# A nanobody against a bacterial DUF5348 protein, one mutation at a time

The starting design is a 120-residue nanobody that brings all three of its binding loops, the CDRs, against a bacterial DUF5348 domain-containing protein. The structures here, and every verdict on whether a change raises, lowers or preserves binding, come from computation rather than measurement.

Target: MVKKVLQIGYEPERDRLTWDGWDIHCGQGLDVLLPDRLGGGTWRPVSFEYNSEGWYMPGCPGVSPVGLWARESKDG

Starting nanobody: QVQLQESGGGLVQPGGSLRLSCAASGSTSRMASMGWYRQTPGNQRELVATIVRAGSTYYADSLKGRFTISRENAENTVYLQMNSLKPEDTAIYYCKYVAHGRDGSDYEYWGQGTQVTVSS

This is the structural model for those sequences.
Amino acid sequence: MVKKVLQIGYEPERDRLTWDGWDIHCGQGLDVLLPDRLGGGTWRPVSFEYNSEGWYMPGCPGVSPVGLWARESKDG
Amino acid sequence: QVQLQESGGGLVQPGGSLRLSCAASGSTSRMASMGWYRQTPGNQRELVATIVRAGSTYYADSLKGRFTISRENAENTVYLQMNSLKPEDTAIYYCKYVAHGRDGSDYEYWGQGTQVTVSS
Repeated sequence: MVKKVLQIGYEPERDRLTWDGWDIHCGQGLDVLLPDRLGGGTWRPVSFEYNSEGWYMPGCPGVSPVGLWARESKDG
Repeated sequence: QVQLQESGGGLVQPGGSLRLSCAASGSTSRMASMGWYRQTPGNQRELVATIVRAGSTYYADSLKGRFTISRENAENTVYLQMNSLKPEDTAIYYCKYVAHGRDGSDYEYWGQGTQVTVSS
């Protein structure tokens, strides 16, 4: 069984994160692929939040969600 | 919990200019976009211009080049500069404010409107 792996998108006119054709809202979560210390990537569960600086993932300072590879969280 | 105060409307001759202002106050840390819509009697509100939090601007196709939306970064105030005004621009202009709520809902707030009249 293969889960979708798709890039997180952004619709500038609505200031809206998207994934798999759906809008991402505050409090929703995905696993995202982030760089690790070994030079590869590690899947990390994240949530999406919003503040005066825009969309962010708590625990991932300075990392934009836009363009990251993402998949459905396994504990869903 | 967001209040909008519009100003700058009025009567102007064809070819003239006006600058509309919309100041947002209240709980404004979650602003996604602000914009301007206009409405004539018997018609639906139509988009004029939008500016998003990150600064990108969007305009109705028919208004490109005549109207400019801008935002004062240190304040939650947006402006609509309207140049080369035509009688067809006569309308009530409404400010719109959109926020991404903590509960995951999106919230829209509207101003009371400011009348713009372009007449000889």

Residues are numbered sequentially along each chain, not by an antibody scheme. In CDR1, Ser29, Arg30 and Met31 hydrogen-bond to the target at Ser52 and Tyr50, and Ala32 rests against its Asp15. In CDR2, Arg53 forms a salt bridge with that aspartate, while Val52 and Tyr58 cover the target's Pro12–Glu13 stretch. In CDR3, His100 lies against the target's Tyr50 and Trp55, Gly104 hydrogen-bonds to its His25, and Asp106 pairs with its Arg16.

Each mutant is built on the best design so far, the baseline, and compared with it.

## The CDR3 loop

The A99G mutant should bind the target less avidly than the baseline. The binder's Ala99 has no steady contact to lose, yet the mutant cannot be placed reliably on the target. Glycine frees up a backbone, so it may loosen the loop right beside His100.

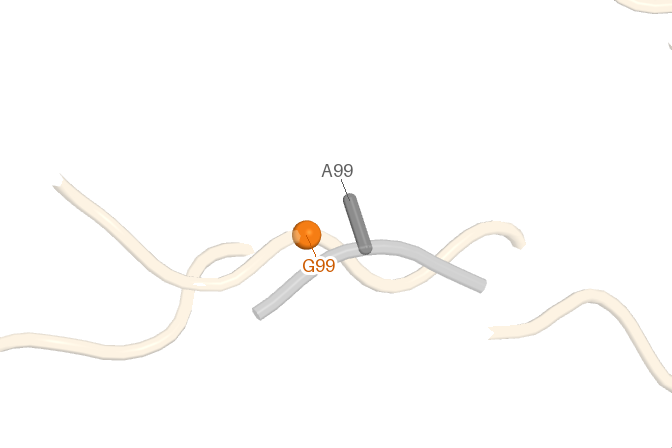
A99G, with no target residue near enough to draw; close-ups show the old side chain in gray, the new in orange and target residues in blue. Dashes in these pictures mark polar contacts in a single prediction; some don't hold up in repeat predictions, and the text doesn't count them.

Per the model, binding after G101R moves downward. The binder's Gly101 only grazes the target's Cys26, and with arginine the placement becomes uncertain. The loop may need glycine's flexibility here, or lack room for a long side chain.

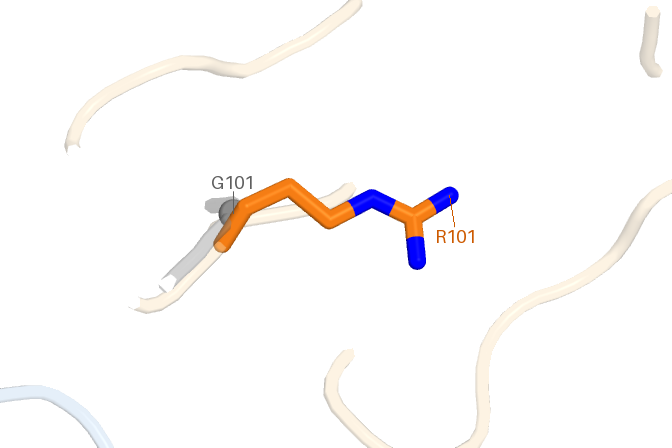
G101R, with no target residue close enough to show.

## CDR2 and the target's Asp15

The R53T form of the binder is predicted to grip the target less tightly. Besides its salt bridge to the target's Asp15, Arg53 hydrogen-bonds to Tyr50 and the Glu53 backbone and leans on Glu53 and Gly54. Threonine has neither the charge nor the reach for that job, and no dependable pose emerges.

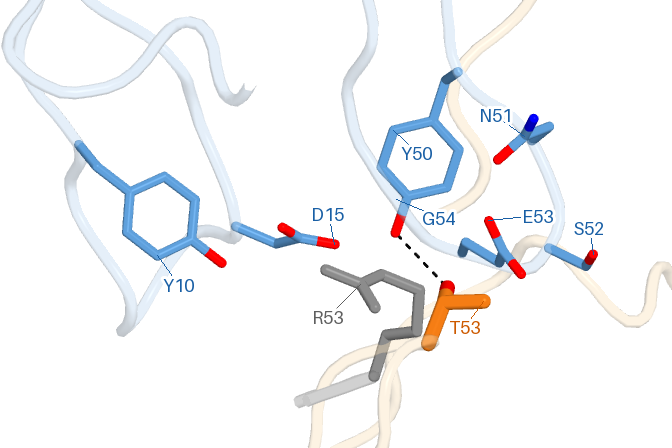
R53T among target residues including Asp15, Tyr50, Glu53 and Gly54.

According to the prediction, the R53S variant binds worse than the baseline. It too leaves the binder without a clear placement. A small hydroxyl side chain, branched or not, seems a poor substitute for an arginine that links separate stretches of the target.

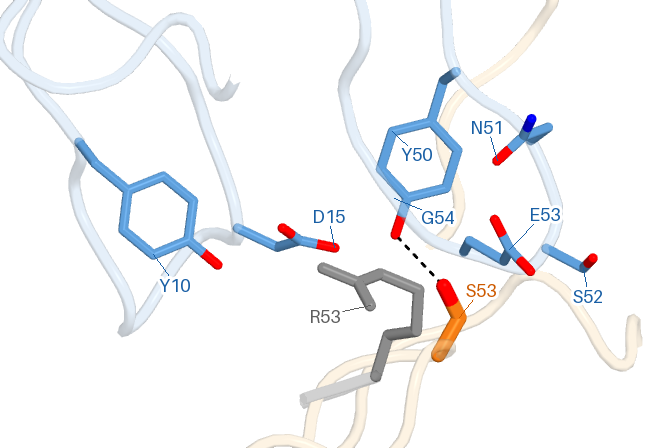
R53S with the target's Tyr10, Asp15 and Tyr50 through Gly54.

The S56R mutant should bind far more avidly than the baseline. Neither serine nor arginine at this position touches the target steadily, but the whole binder shifts. Its Ser33 now hydrogen-bonds to the backbone of the target's Glu13, and framework residue Tyr37 both hydrogen-bonds to that glutamate and nestles against it. In exchange, Arg30 and Met31 lose their hydrogen bonds to the target's Tyr50, and Val52 leaves Glu13.

The gain may come from this new seating, though the contacts do not show how Arg56 brings it about. S56R is carried forward as the new baseline.

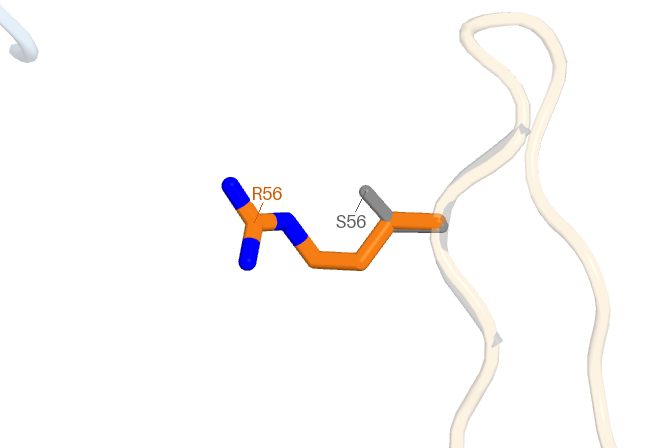
S56R, with the old binder laid onto the new pose and no target residue near enough to draw.

## CDR1 and CDR3 around the target's Tyr50 and His25

Per the model, binding after M31F drops sharply. In the current baseline the binder's Met31 only brushes the target's Tyr50, and with phenylalanine the complex has no well-defined arrangement. So faint a contact does little to explain so large a loss.

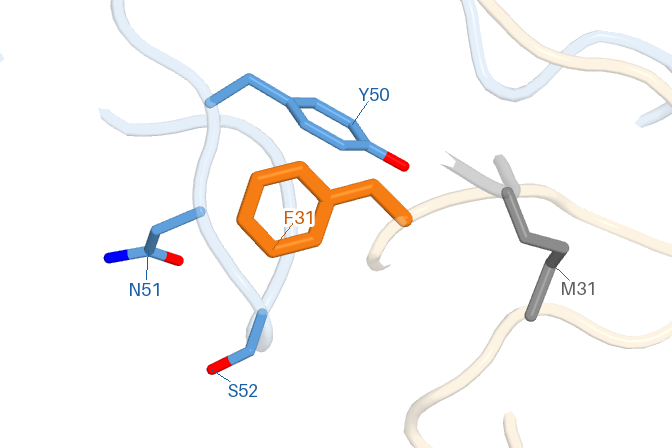
M31F laid onto the earlier design's pose, beside the target's Tyr50, Asn51 and Ser52.

The G104I form is expected to grip the target much less tightly. The binder's Gly104 hydrogen-bonds through its backbone to the target's His25, and the mutant finds no convincing pose. Isoleucine is bulky and restricts the backbone, so it plausibly prevents the loop shape that this bond requires.

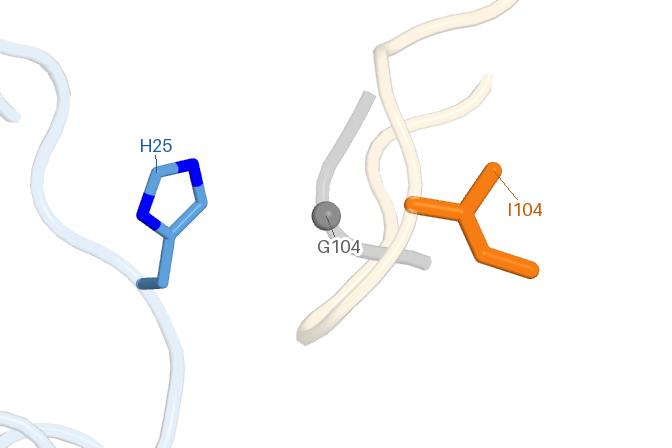
G104I laid onto the earlier design's pose, next to the target's His25.

According to the prediction, the H100I variant binds far worse than the baseline. The binder's His100 hydrogen-bonds to the backbone of the target's Arg14 and Asp15 while pressing against Arg16, Tyr50 and Trp55. Isoleucine keeps the contact with the aromatic rings, but its side chain cannot hydrogen-bond. The pose shifts, and Ser33 and Tyr37 let go of the target's Glu13. Hydrophobic contact alone appears insufficient.

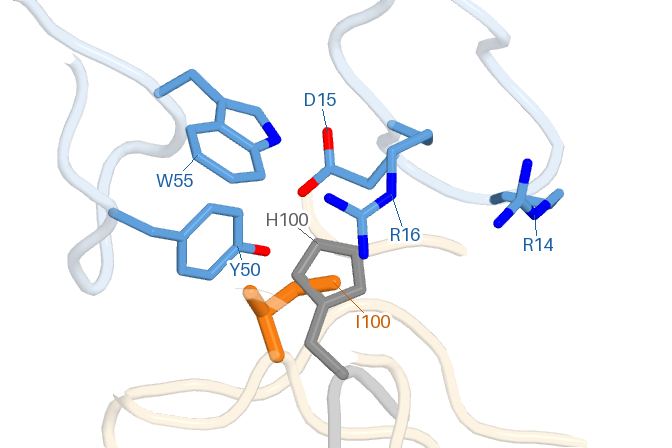
H100I with the target's Arg14, Asp15, Arg16, Tyr50 and Trp55.

The A99G mutant, now built on the S56R baseline, should bind far less avidly than that baseline. Ala99 still makes no lasting contact, and glycine again leaves the placement unresolved. The repeat supports a role for alanine in shaping CDR3.

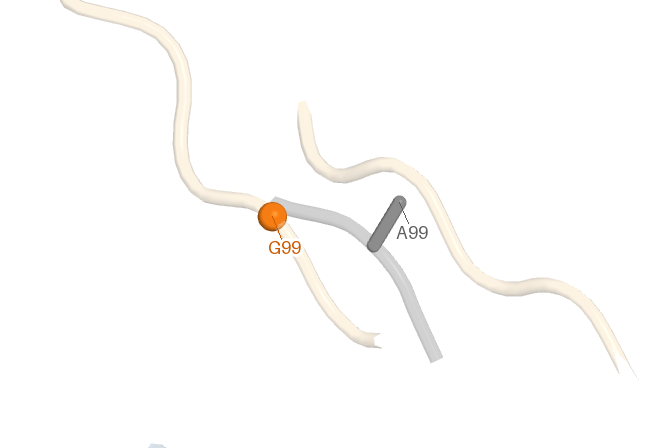
A99G in the S56R background, with no target residue within drawing range.

Per the model, binding after H100N falls steeply. Asparagine can hydrogen-bond, but it lacks the ring that histidine lays against the target's Tyr50 and Trp55, and no reliable pose results. Taken with H100I, this suggests the site needs polar groups and a flat ring together.

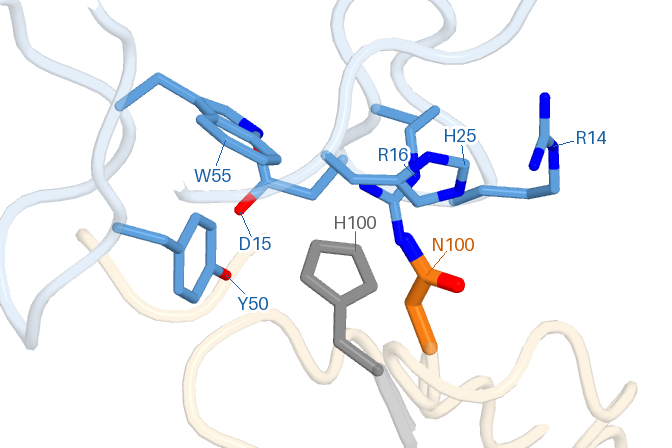
H100N laid onto the earlier design's pose, with the target's Arg14 through Arg16, His25, Tyr50 and Trp55.

## CDR2 beside the target's Pro12 and Glu13

The T50A form is predicted to grip the target far less tightly. The binder's Thr50 just skims the target's Pro12 and Glu13, yet trimming it to alanine leaves the pose in doubt. Threonine's branched side chain suits a β-strand and may support the local structure.

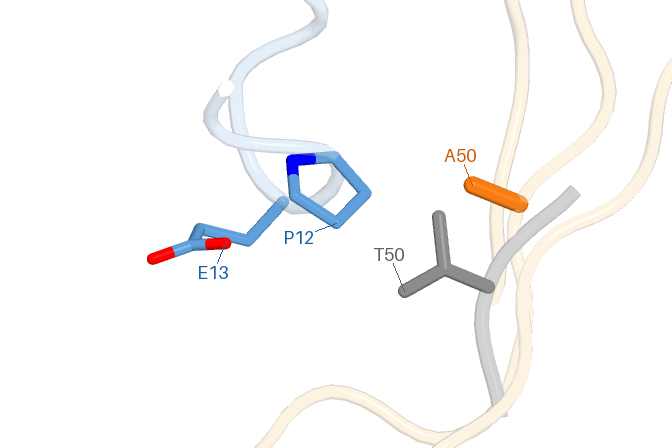
T50A beside the target's Pro12 and Glu13.

According to the prediction, the T50N variant binds much worse than the baseline. Asparagine is polar and close to threonine in size, but the binder again lacks a settled position. Polarity alone seems not to replace threonine's shape.

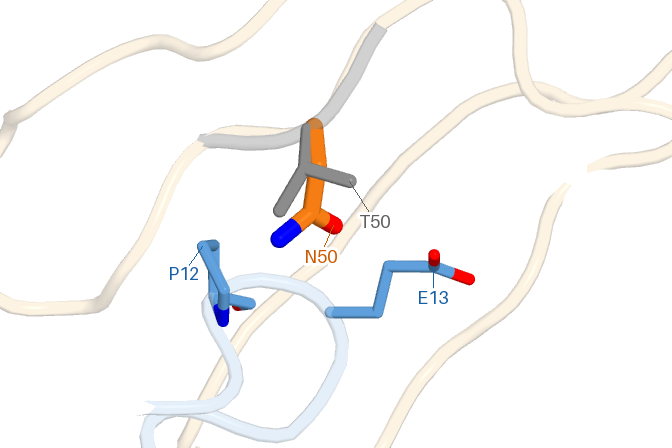
T50N laid onto the earlier design's pose, near the target's Pro12 and Glu13.

The Y58D mutant should bind far less avidly than the baseline. The binder's Tyr58 lies against the target's Tyr10 and Pro12, whereas aspartate makes only glancing contact with the proline. Aromatic rings stack well on proline, and a short, charged side chain probably leaves this patch uncovered.

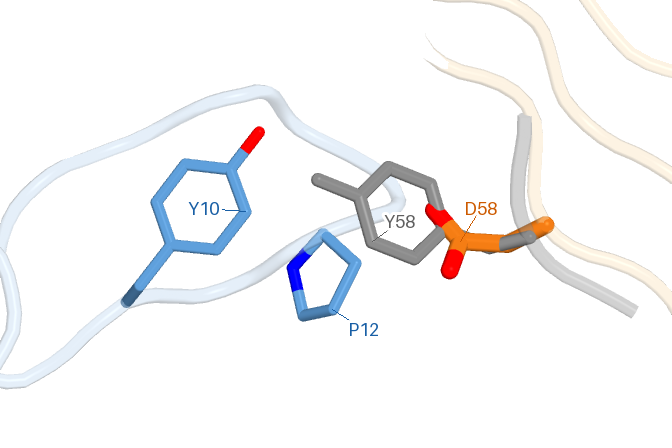
Y58D with the target's Tyr10 and Pro12.

Per the model, binding after T50Q moves far downward. Glutamine does gain a hydrogen bond to the backbone of the target's Glu13, but the binder shifts and Ser33 and Tyr37 lose their hold on that residue. Ser29 and Arg30 return to the target's Ser52 and Tyr50, much as in the starting design. The new bond seems to come at the cost of the more favorable seating.

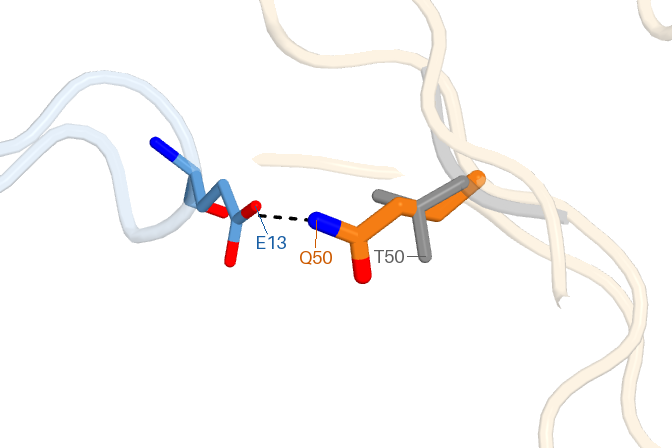
T50Q near the target's Glu13, with the old binder laid onto the new pose.

The T50Y form is expected to grip the target much less tightly. Replacing threonine's light touch with a large ring yields no trustworthy pose, perhaps through crowding. With smaller, similar-sized and larger replacements all faring badly, this position appears to need threonine's particular fit.

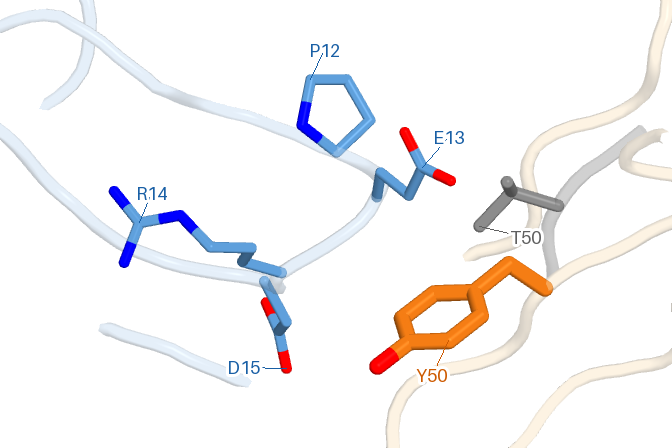
T50Y with the target's Pro12, Glu13, Arg14 and Asp15.

According to the prediction, the Y58M variant binds far worse than the baseline. Methionine is hydrophobic but flexible, and the mutant has no clear placement. Alongside Y58D, this suggests that the target's Tyr10 and Pro12 favor a broad, rigid ring.

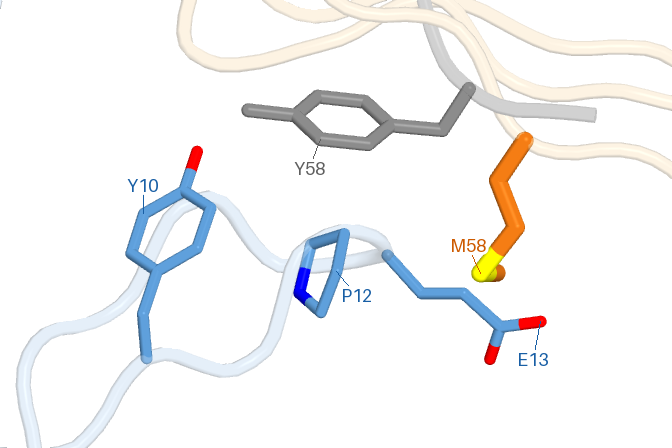
Y58M beside the target's Tyr10, Pro12 and Glu13.

## CDR1 facing the target's Arg14 and Asp15

The A32Y mutant should bind far less avidly than the baseline. The binder's Ala32 sits just within reach of the target's Arg14, Asp15 and Tyr50, and with tyrosine no firm pose is found. The gap between them is probably too small for a ring.

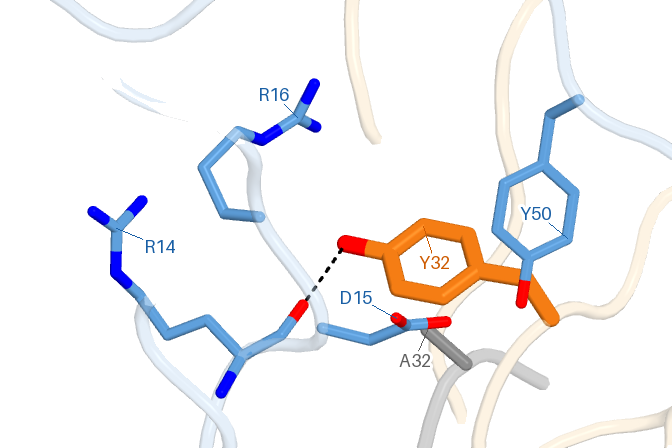
A32Y with the target's Arg14, Asp15, Arg16 and Tyr50.

Per the model, binding after S33A moves upward. The binder's Ser33 hydrogen-bonds to the backbone of the target's Glu13, while alanine gives up that bond and lightly touches Pro12 through Asp15. The contacts do not explain the gain, though a hydroxyl in a snug spot can cost more to strip of water than its bond repays. S33A joins S56R in the baseline.

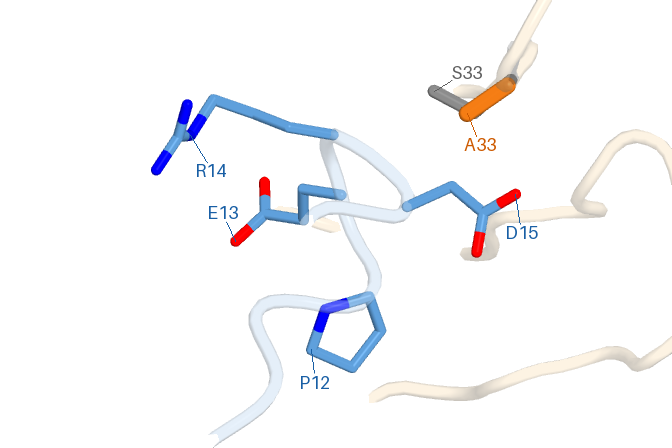
S33A against the target's Pro12, Glu13, Arg14 and Asp15.

The M31F form of this new baseline is predicted to grip the target about as tightly. Methionine and phenylalanine both merely brush the target's Tyr50, and the mutation is not kept. Its earlier, heavy loss came in a background differing only at position 33, so the effect seems to depend on context.

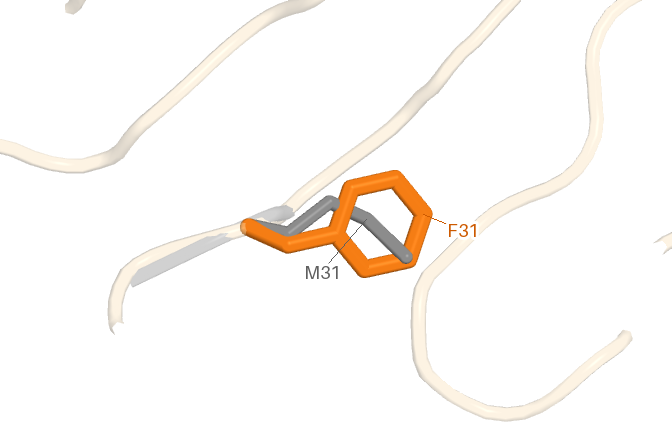
M31F in the S33A+S56R background, with no target residue close enough to draw.

## What this target wants from a binder

The best design overall is S33A+S56R, which is predicted to bind far better than the start and has a confidently modelled interface.

Final nanobody: QVQLQESGGGLVQPGGSLRLSCAASGSTSRMAAMGWYRQTPGNQRELVATIVRAGRTYYADSLKGRFTISRENAENTVYLQMNSLKPEDTAIYYCKYVAHGRDGSDYEYWGQGTQVTVSS

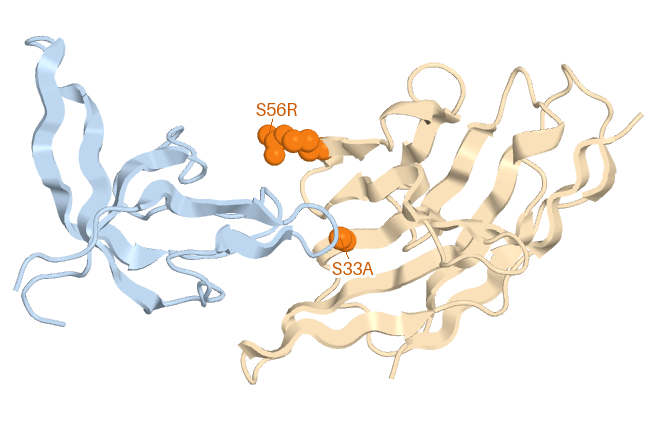
The final complex, with the target in pale blue, the binder in pale orange and the side chains that differ from the start as orange spheres.

The predictions favor a binder that surrounds the target's Glu13, here with a hydrogen bond from Tyr37, contact from Leu47 and a salt bridge from Lys96. The target's neighboring Arg14 and Arg16 pair with the binder's acidic Asp106, although that residue also sits near the like-charged Asp23. None of these binder positions was mutated, so their roles rest on the modelled structure.

The mutants point to histidine at binder position 100, bonding to the target's backbone while meeting its Tyr50 and Trp55, and to an aromatic ring at 58 over its Tyr10 and Pro12. They favor glycine at 101 and 104, alanine at 32, 33 and 99, threonine at 50, and arginine at 56 despite its lack of direct contact. Arginine also outperforms small polar residues at 53 in the starting pose, though in the final complex it rests against the target's Tyr50 and Ser52 without the salt bridge.

The predictions argue against adding bulk at the binder's positions 32, 50, 101 and 104, against loosening CDR3 at 99, and against accepting a new hydrogen bond that pulls Tyr37 away from the target's Glu13.